The target is the Peptidase M41 domain-containing protein from Mycobacteriaceae.

Target sequence: MAAQLRTDAAEQDRLASAFHEAGHAVAAVVLGGRIHQAVLDTGPARTEYDEPPSSAVGPIAYAGPWCEARALARLAGRYTAPGPRDMQHVLPTNCADWKILIATGGPEAAHGVVPILERCWPAVLTVAGKLFTTGTAGHRDVCAALHLTDDGGPGSVELACIRSGLRAVS

Starting minibinder: MRDFPPIDADDLYTQPYTPEERALLAELERAFRDLGFSRTIARFFLVLPVDAGRDLAFTARFVDLQRELAR

Predicted starting complex, target first:
Amino acid sequence: MAAQLRTDAAEQDRLASAFHEAGHAVAAVVLGGRIHQAVLDTGPARTEYDEPPSSAVGPIAYAGPWCEARALARLAGRYTAPGPRDMQHVLPTNCADWKILIATGGPEAAHGVVPILERCWPAVLTVAGKLFTTGTAGHRDVCAALHLTDDGGPGSVELACIRSGLRAVS
Amino acid sequence: MRDFPPIDADDLYTQPYTPEERALLAELERAFRDLGFSRTIARFFLVLPVDAGRDLAFTARFVDLQRELAR
């Protein structure tokens, strides 16, 4: 019993970290950026991406914790949107994402990314699954999960359609 | 040999599954367990259809990806 619970907790922590990094990766690509990699197993969990436009910095930083909070809610059998307590759990004031959010106008200023993440949730699941299983995901993995026919980037019409709500991701 | 309890996928949705959907869910859970996934992780990924609008093709694609990665 106790050993099984610790094993389950470690797996759930890994899954939560996978969703955190998948959230950053999907948000970065949808907002027109390029990721170099998202990783879980080599050093600290992280998503490495090219410098985004200043308006995307906060949204990308918010996307990681938000996707983690949603995954944790799902693990607990809850299907409501993450609430303030859920977000406080995944955004402690000493974490790098919180520091970025405070420097860019606070988490409320980044809430515009949430409808994008909801439309892209299947892509977040796909990228998180690859991260959970292999420990790494790249730019092409995110583009494939979004069903893009291009390589993304600031001029992508497909990404503009996703950002505006004209296109959902399945 | 692994001994899966019967899948009760109705707990994951407000709508009942068809017999074909139940057979697919049973196959997907078996595949997860054969790959070494714990019951908790296997069950988590079986709720993907709820998040993706009951899209079991999504769950099947995820299982196929895990099989390829294991090779």

All structures and binding outcomes described here are computational predictions, not measurements.

## Mutant 1: F62->T

Binding after F62->T is predicted to be worse than that of the starting design. F62, in the binder's third helix, rests against target G129, and with threonine there is no reliable binding mode. Glycine leaves room on a helix surface that a broad ring can probably fill better than a short, polar side chain.

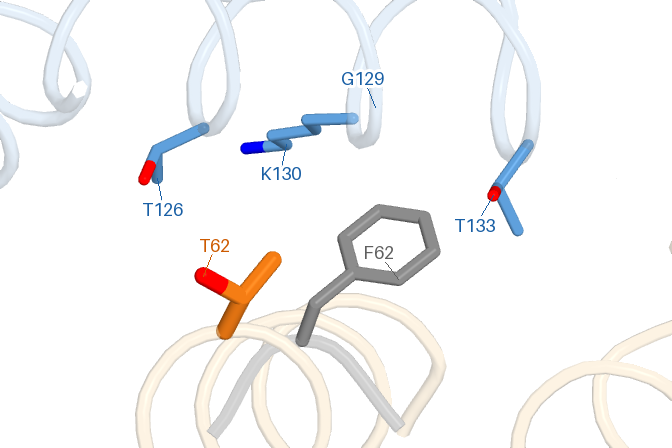
F62->T near target T126, G129, K130 and T133, with the old side chain gray, the new one orange and target residues blue. Here and below, any dashes link polar atoms that lie close in one sampled model; the description keeps to bonds found in a majority of the models.

## Mutant 2: L65->E

All told, the L65->E mutant is predicted to bind more strongly. In helix 3, leucine only grazes target K130, and glutamate only grazes T126. The binder shifts, however, bringing its F4 against target L72 and H89 and its I7 against L75, while its T40 leaves Q12 and its L69 leaves T133. The gain may come from this repositioning. This mutant becomes the current lead.

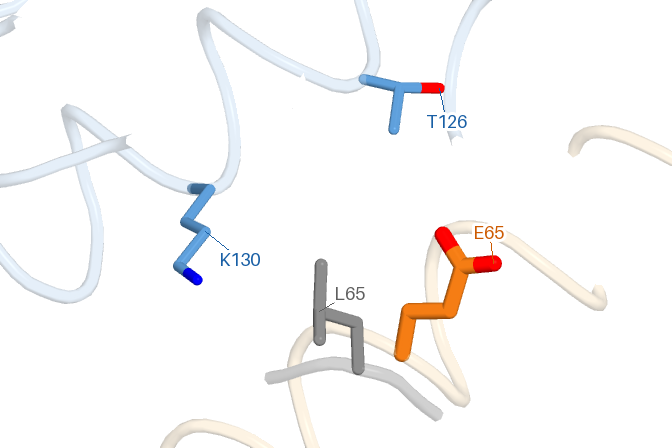
L65->E beside target T126 and K130.

## Mutant 3: P49->L

Under P49->L, predicted binding is worse. Both side chains touch target L125 from helix 2, but the binder's F58 loses its own contact with L125. The larger leucine may crowd that neighbor.

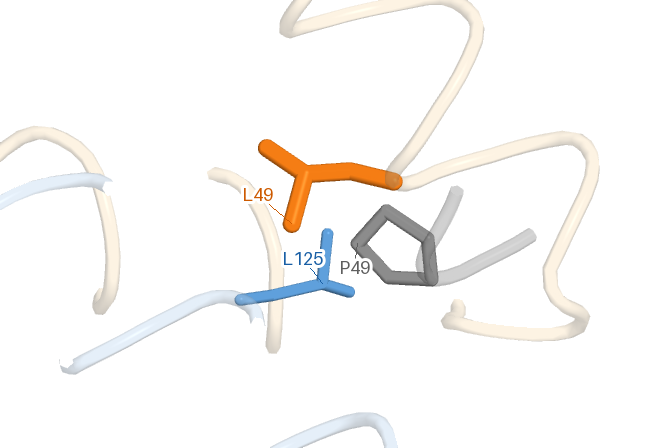
P49->L beside target L125.

## Mutant 4: L69->T

The L69->T mutant is expected to engage the target less strongly than the current lead. From helix 3, leucine reaches target K130 and T134, whereas threonine reaches only T134. Binder F4 also loses target H89. Threonine is probably too short to cover the hydrocarbon stem of the lysine.

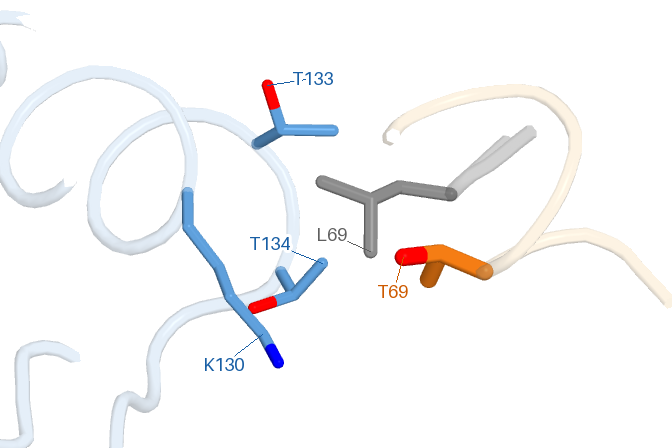
L69->T with target K130, T133 and T134.

## Mutant 5: D3->N, E27->R, F44->Y, A60->R

Given D3->N, E27->R, F44->Y and A60->R, the binder is predicted to bind worse. Of the original residues, only F44 in helix 2 has steady contacts, lying among target L15, F19, A71, R74 and L75. The mutant cannot be placed with confidence, and no single change can be blamed.

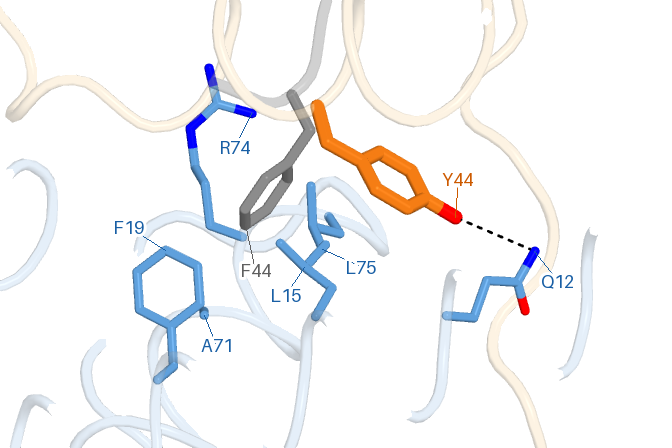
F44->Y among target Q12, L15, F19, A71, R74 and L75.

## Mutant 6: L12->M, T14->I, F58->M, E65->N

Modelled binding after L12->M, T14->I, F58->M and E65->N is far worse than that of the current lead, and its geometry is uncertain. Binder L12, T14 and E65 only brush the target, while F58 in helix 3 lies against target P122 and L125. Losing that ring is the natural suspect, although this mutant does not isolate it.

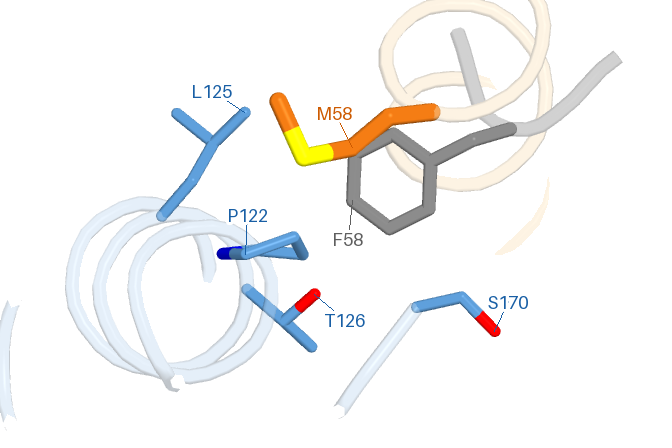
F58->M, overlaid on the earlier design's pose, with target P122, L125, T126 and S170.

## Mutant 7: F37->Q

Overall, the F37->Q mutant is predicted to bind more weakly. F37, in the loop before helix 2, meets target F132, and with glutamine no dependable pose emerges. A flexible amide is probably a poor substitute for contact between aromatic rings.

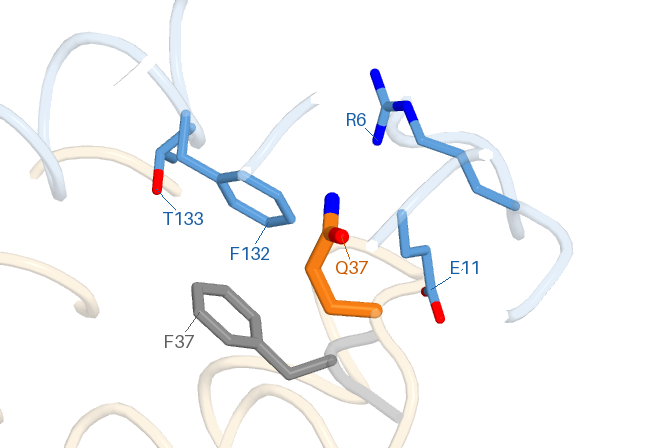
F37->Q with target R6, E11, F132 and T133.

## Mutant 8: F45->I

Under F45->I, computed binding is far worse, with no clear placement on the target. From helix 2, F45 spans target L15, F19, L125, G129 and F132. Isoleucine is also hydrophobic, so this pocket seems to need the ring's size and flat shape.

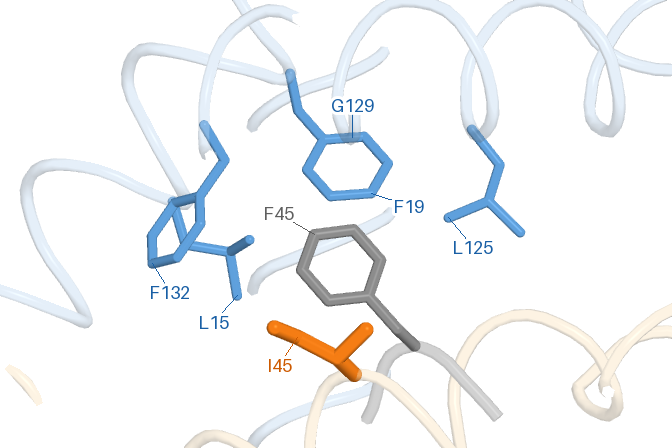
F45->I among target L15, F19, L125, G129 and F132.

## Mutant 9: F4->Y, P5->Y, S38->H, F62->V

With F4->Y, P5->Y, S38->H and F62->V, the binder is expected to engage the target far less strongly, and its pose is unresolved. In the current lead, P5 has no steady partner, but F4 touches target L72 and H89, S38 hydrogen-bonds to E11, and F62 covers L125, T126 and G129. Shrinking F62 echoes mutant 1, though the other changes may share the blame.

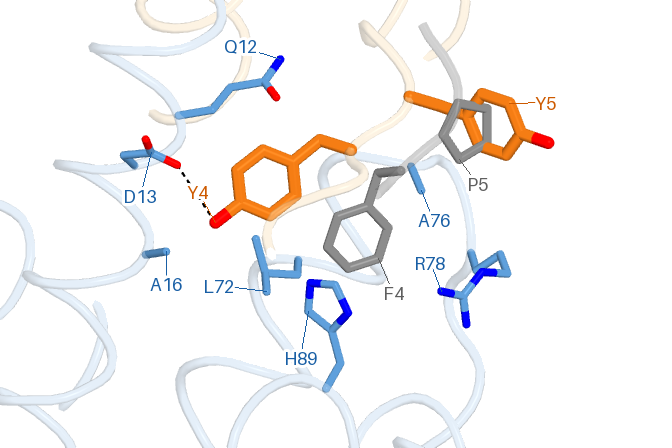
F4->Y and P5->Y near target Q12, D13, A16, L72, A76, R78 and H89.

## Mutant 10: D51->E

If given D51->E, the binder is expected to bind worse. D51 in helix 2 forms a salt bridge with target R74 and touches Y79, whereas the mutant has no well-defined pose. The charge is unchanged, so the extra methylene may misplace the carboxylate.

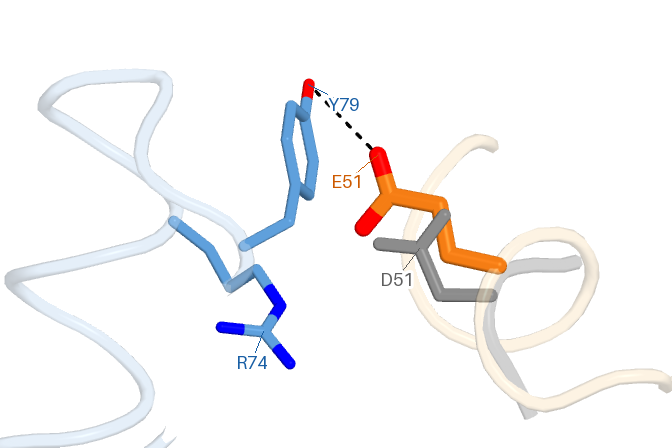
D51->E beside target R74 and Y79.

## Mutant 11: F58->M

Predicted binding after F58->M alone is far worse than that of the current lead. Contact with target P122 and L125 gives way to an uncertain placement, suggesting that flexible methionine cannot replace the rigid ring. This change could by itself account for mutant 6.

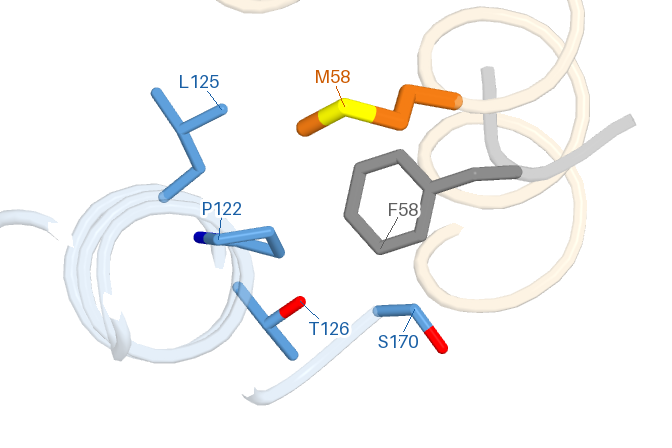
F58->M with target P122, L125, T126 and S170.

## Mutant 12: A9->G, F37->Y, F44->Y, P49->L

All told, the mutant with A9->G, F37->Y, F44->Y and P49->L is predicted to bind more strongly. Position 9 stays clear of the target. Y37 keeps target F132 and adds a hydrogen bond to T133. Y44 keeps L15 and L75, gives up F19, A71 and R74, and hydrogen-bonds to Q12. L49 still touches L125.

The pose shifts, bringing binder R2 to target A16 and F4 to Q12 and A16, while F4 leaves H89, I7 leaves L75 and L48 leaves L125. The tyrosines plausibly help by adding polar bonds while retaining their rings, but none of the changes is isolated. P49->L was unfavorable alone and F44->Y appeared in a mutant predicted to be weaker, so context may matter. All four changes pass into the current lead.

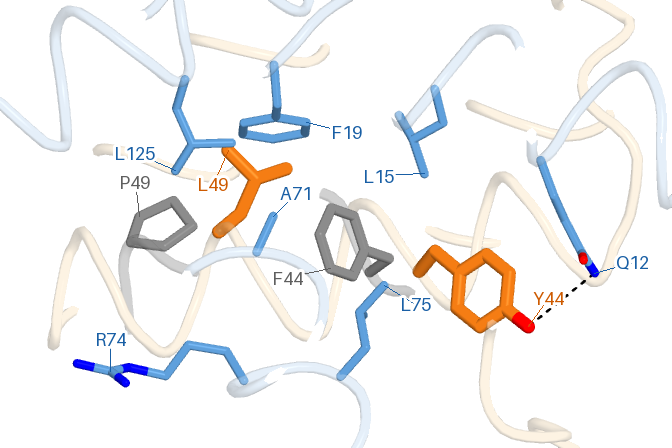
F44->Y and P49->L with target Q12, L15, F19, A71, R74, L75 and L125.

## Mutant 13: Y13->F

Under Y13->F, predicted binding is far worse. Neither residue at this binder loop position has a steady target contact, yet binder Y44 loses its hydrogen bond to target Q12. The missing hydroxyl may support the binder's own structure.

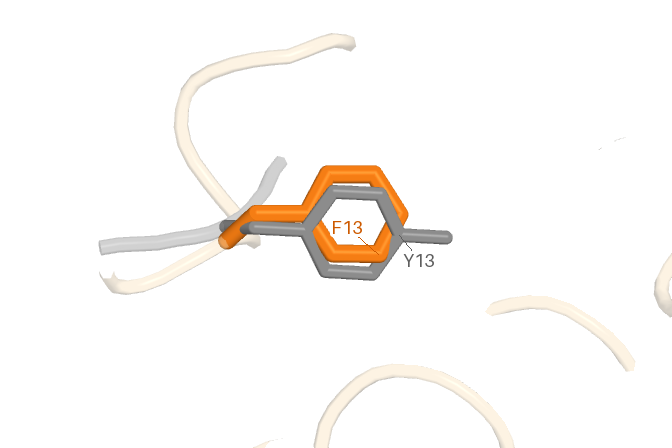
Y13->F, with no target residue close enough to be drawn.

## Mutant 14: D3->E

The D3->E mutant is expected to engage the target far less strongly than the current lead. Either acid in the N-terminal loop merely skims target L72, and the distant binder L69 loses T134. These contacts do not explain so large a drop.

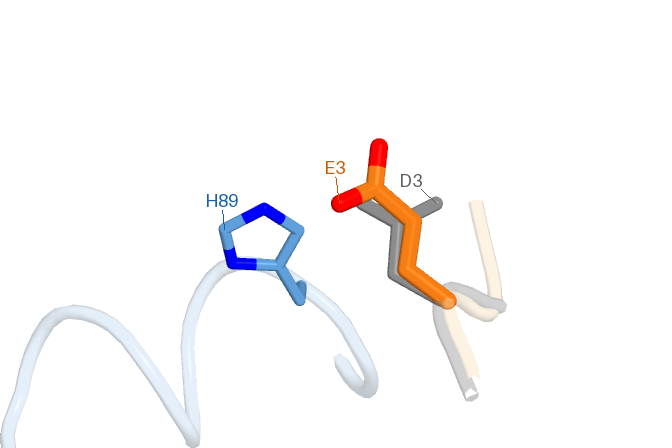
D3->E near target H89.

## Mutant 15: P5->V

Given P5->V, the binder is predicted to bind far worse. In the current lead, P5 sits against target L75 and A76, which valine hardly reaches. Binder R2 and F4 both lose target A16, and R2 loses its salt bridge to E68. Proline's restricted backbone probably holds the N-terminal loop in place.

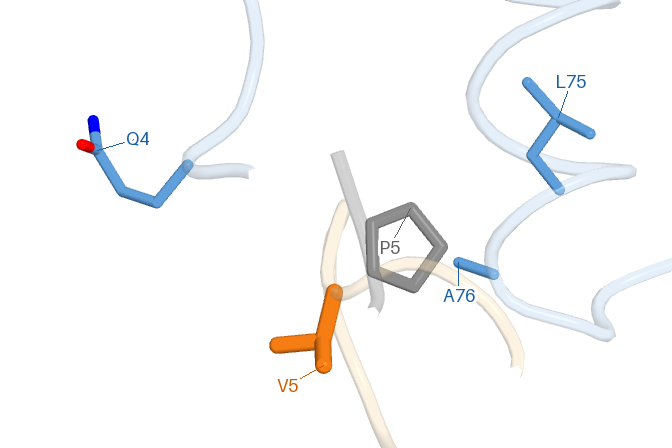
P5->V with target Q4, L75 and A76.

## Mutant 16: F58->Y

Computed binding after F58->Y is far worse than that of the current lead. Tyrosine gives up target P122 and L125 for a glancing contact with T126, and binder F62 loses G129. Together with the methionine result, this suggests a snug nonpolar site that needs a ring but has no place for a hydroxyl.

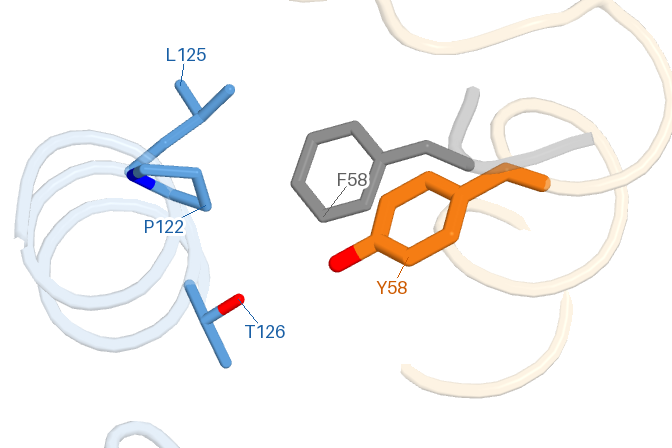
F58->Y with target P122, L125 and T126.

## Mutant 17: E65->A

Overall, the E65->A mutant is predicted to bind far more strongly. Glutamate only grazes target T126, and alanine has no steady partner. Elsewhere, binder R2 gains target D13, F32 gains F132 and Y37 gains E11, while F4 loses A16 and Y37 loses its hydrogen bond to T133. Small, helix-favoring alanine may steady helix 3 or let the binder settle more closely than leucine or glutamate does. The change is kept.

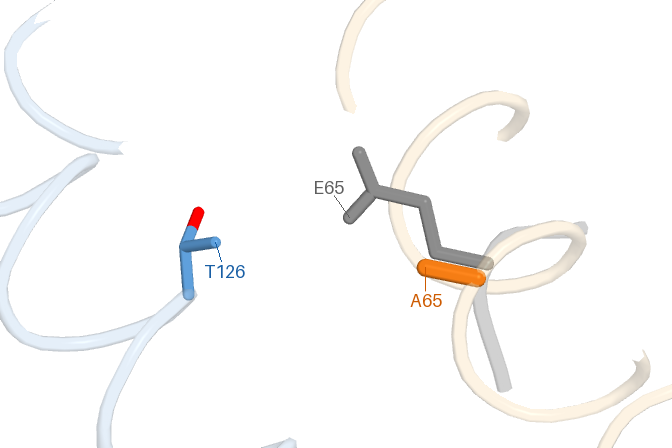
E65->A beside target T126.

## What the target favors

Mutant 17 is the best design overall, with a confidently modelled interface and far better predicted binding than the start. It carries A9->G, F37->Y, F44->Y, P49->L and L65->A.

Final sequence: MRDFPPIDGDDLYTQPYTPEERALLAELERAFRDLGYSRTIARYFLVLLVDAGRDLAFTARFVDAQRELAR

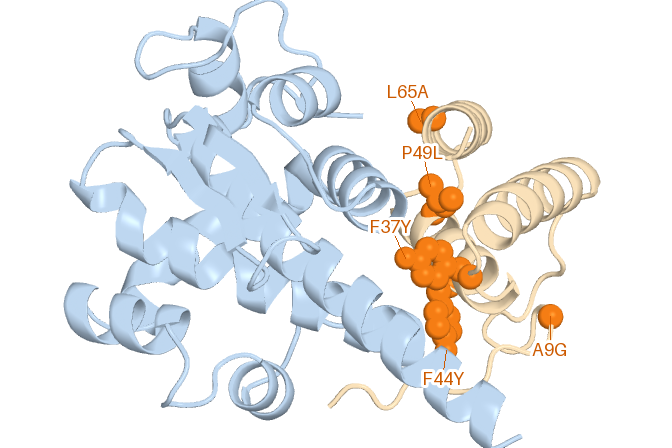
The final complex, with the target pale blue, the binder pale orange and side chains that differ from the start as orange spheres.

The predictions favor an aromatic core on the binder: F45 in the pocket around target L15, F19 and F132, F58 against P122 and L125, and F62 over G129. Positions 37 and 44 accommodate tyrosine, whose ring covers nonpolar surface while its hydroxyl can hydrogen-bond, in the final model to target R14 and Q12 respectively.

Around this core, the modelled interface pairs binder D51 with target R70 and R74, S38 with E11, Q66 with T133, and R2 with D13 and E68. Binder F4 and P5 hold the N-terminal loop against target L75, and L69 reaches K130 and T134. Alanine is the best residue tried at position 65.

The predictions disfavor replacing the core rings with smaller or more flexible side chains, adding a hydroxyl at 58, shortening L69 or losing P5. They also warn against assuming that conservative changes are safe, whether at the D51 salt bridge or at D3 and Y13, which have little or no contact with the target.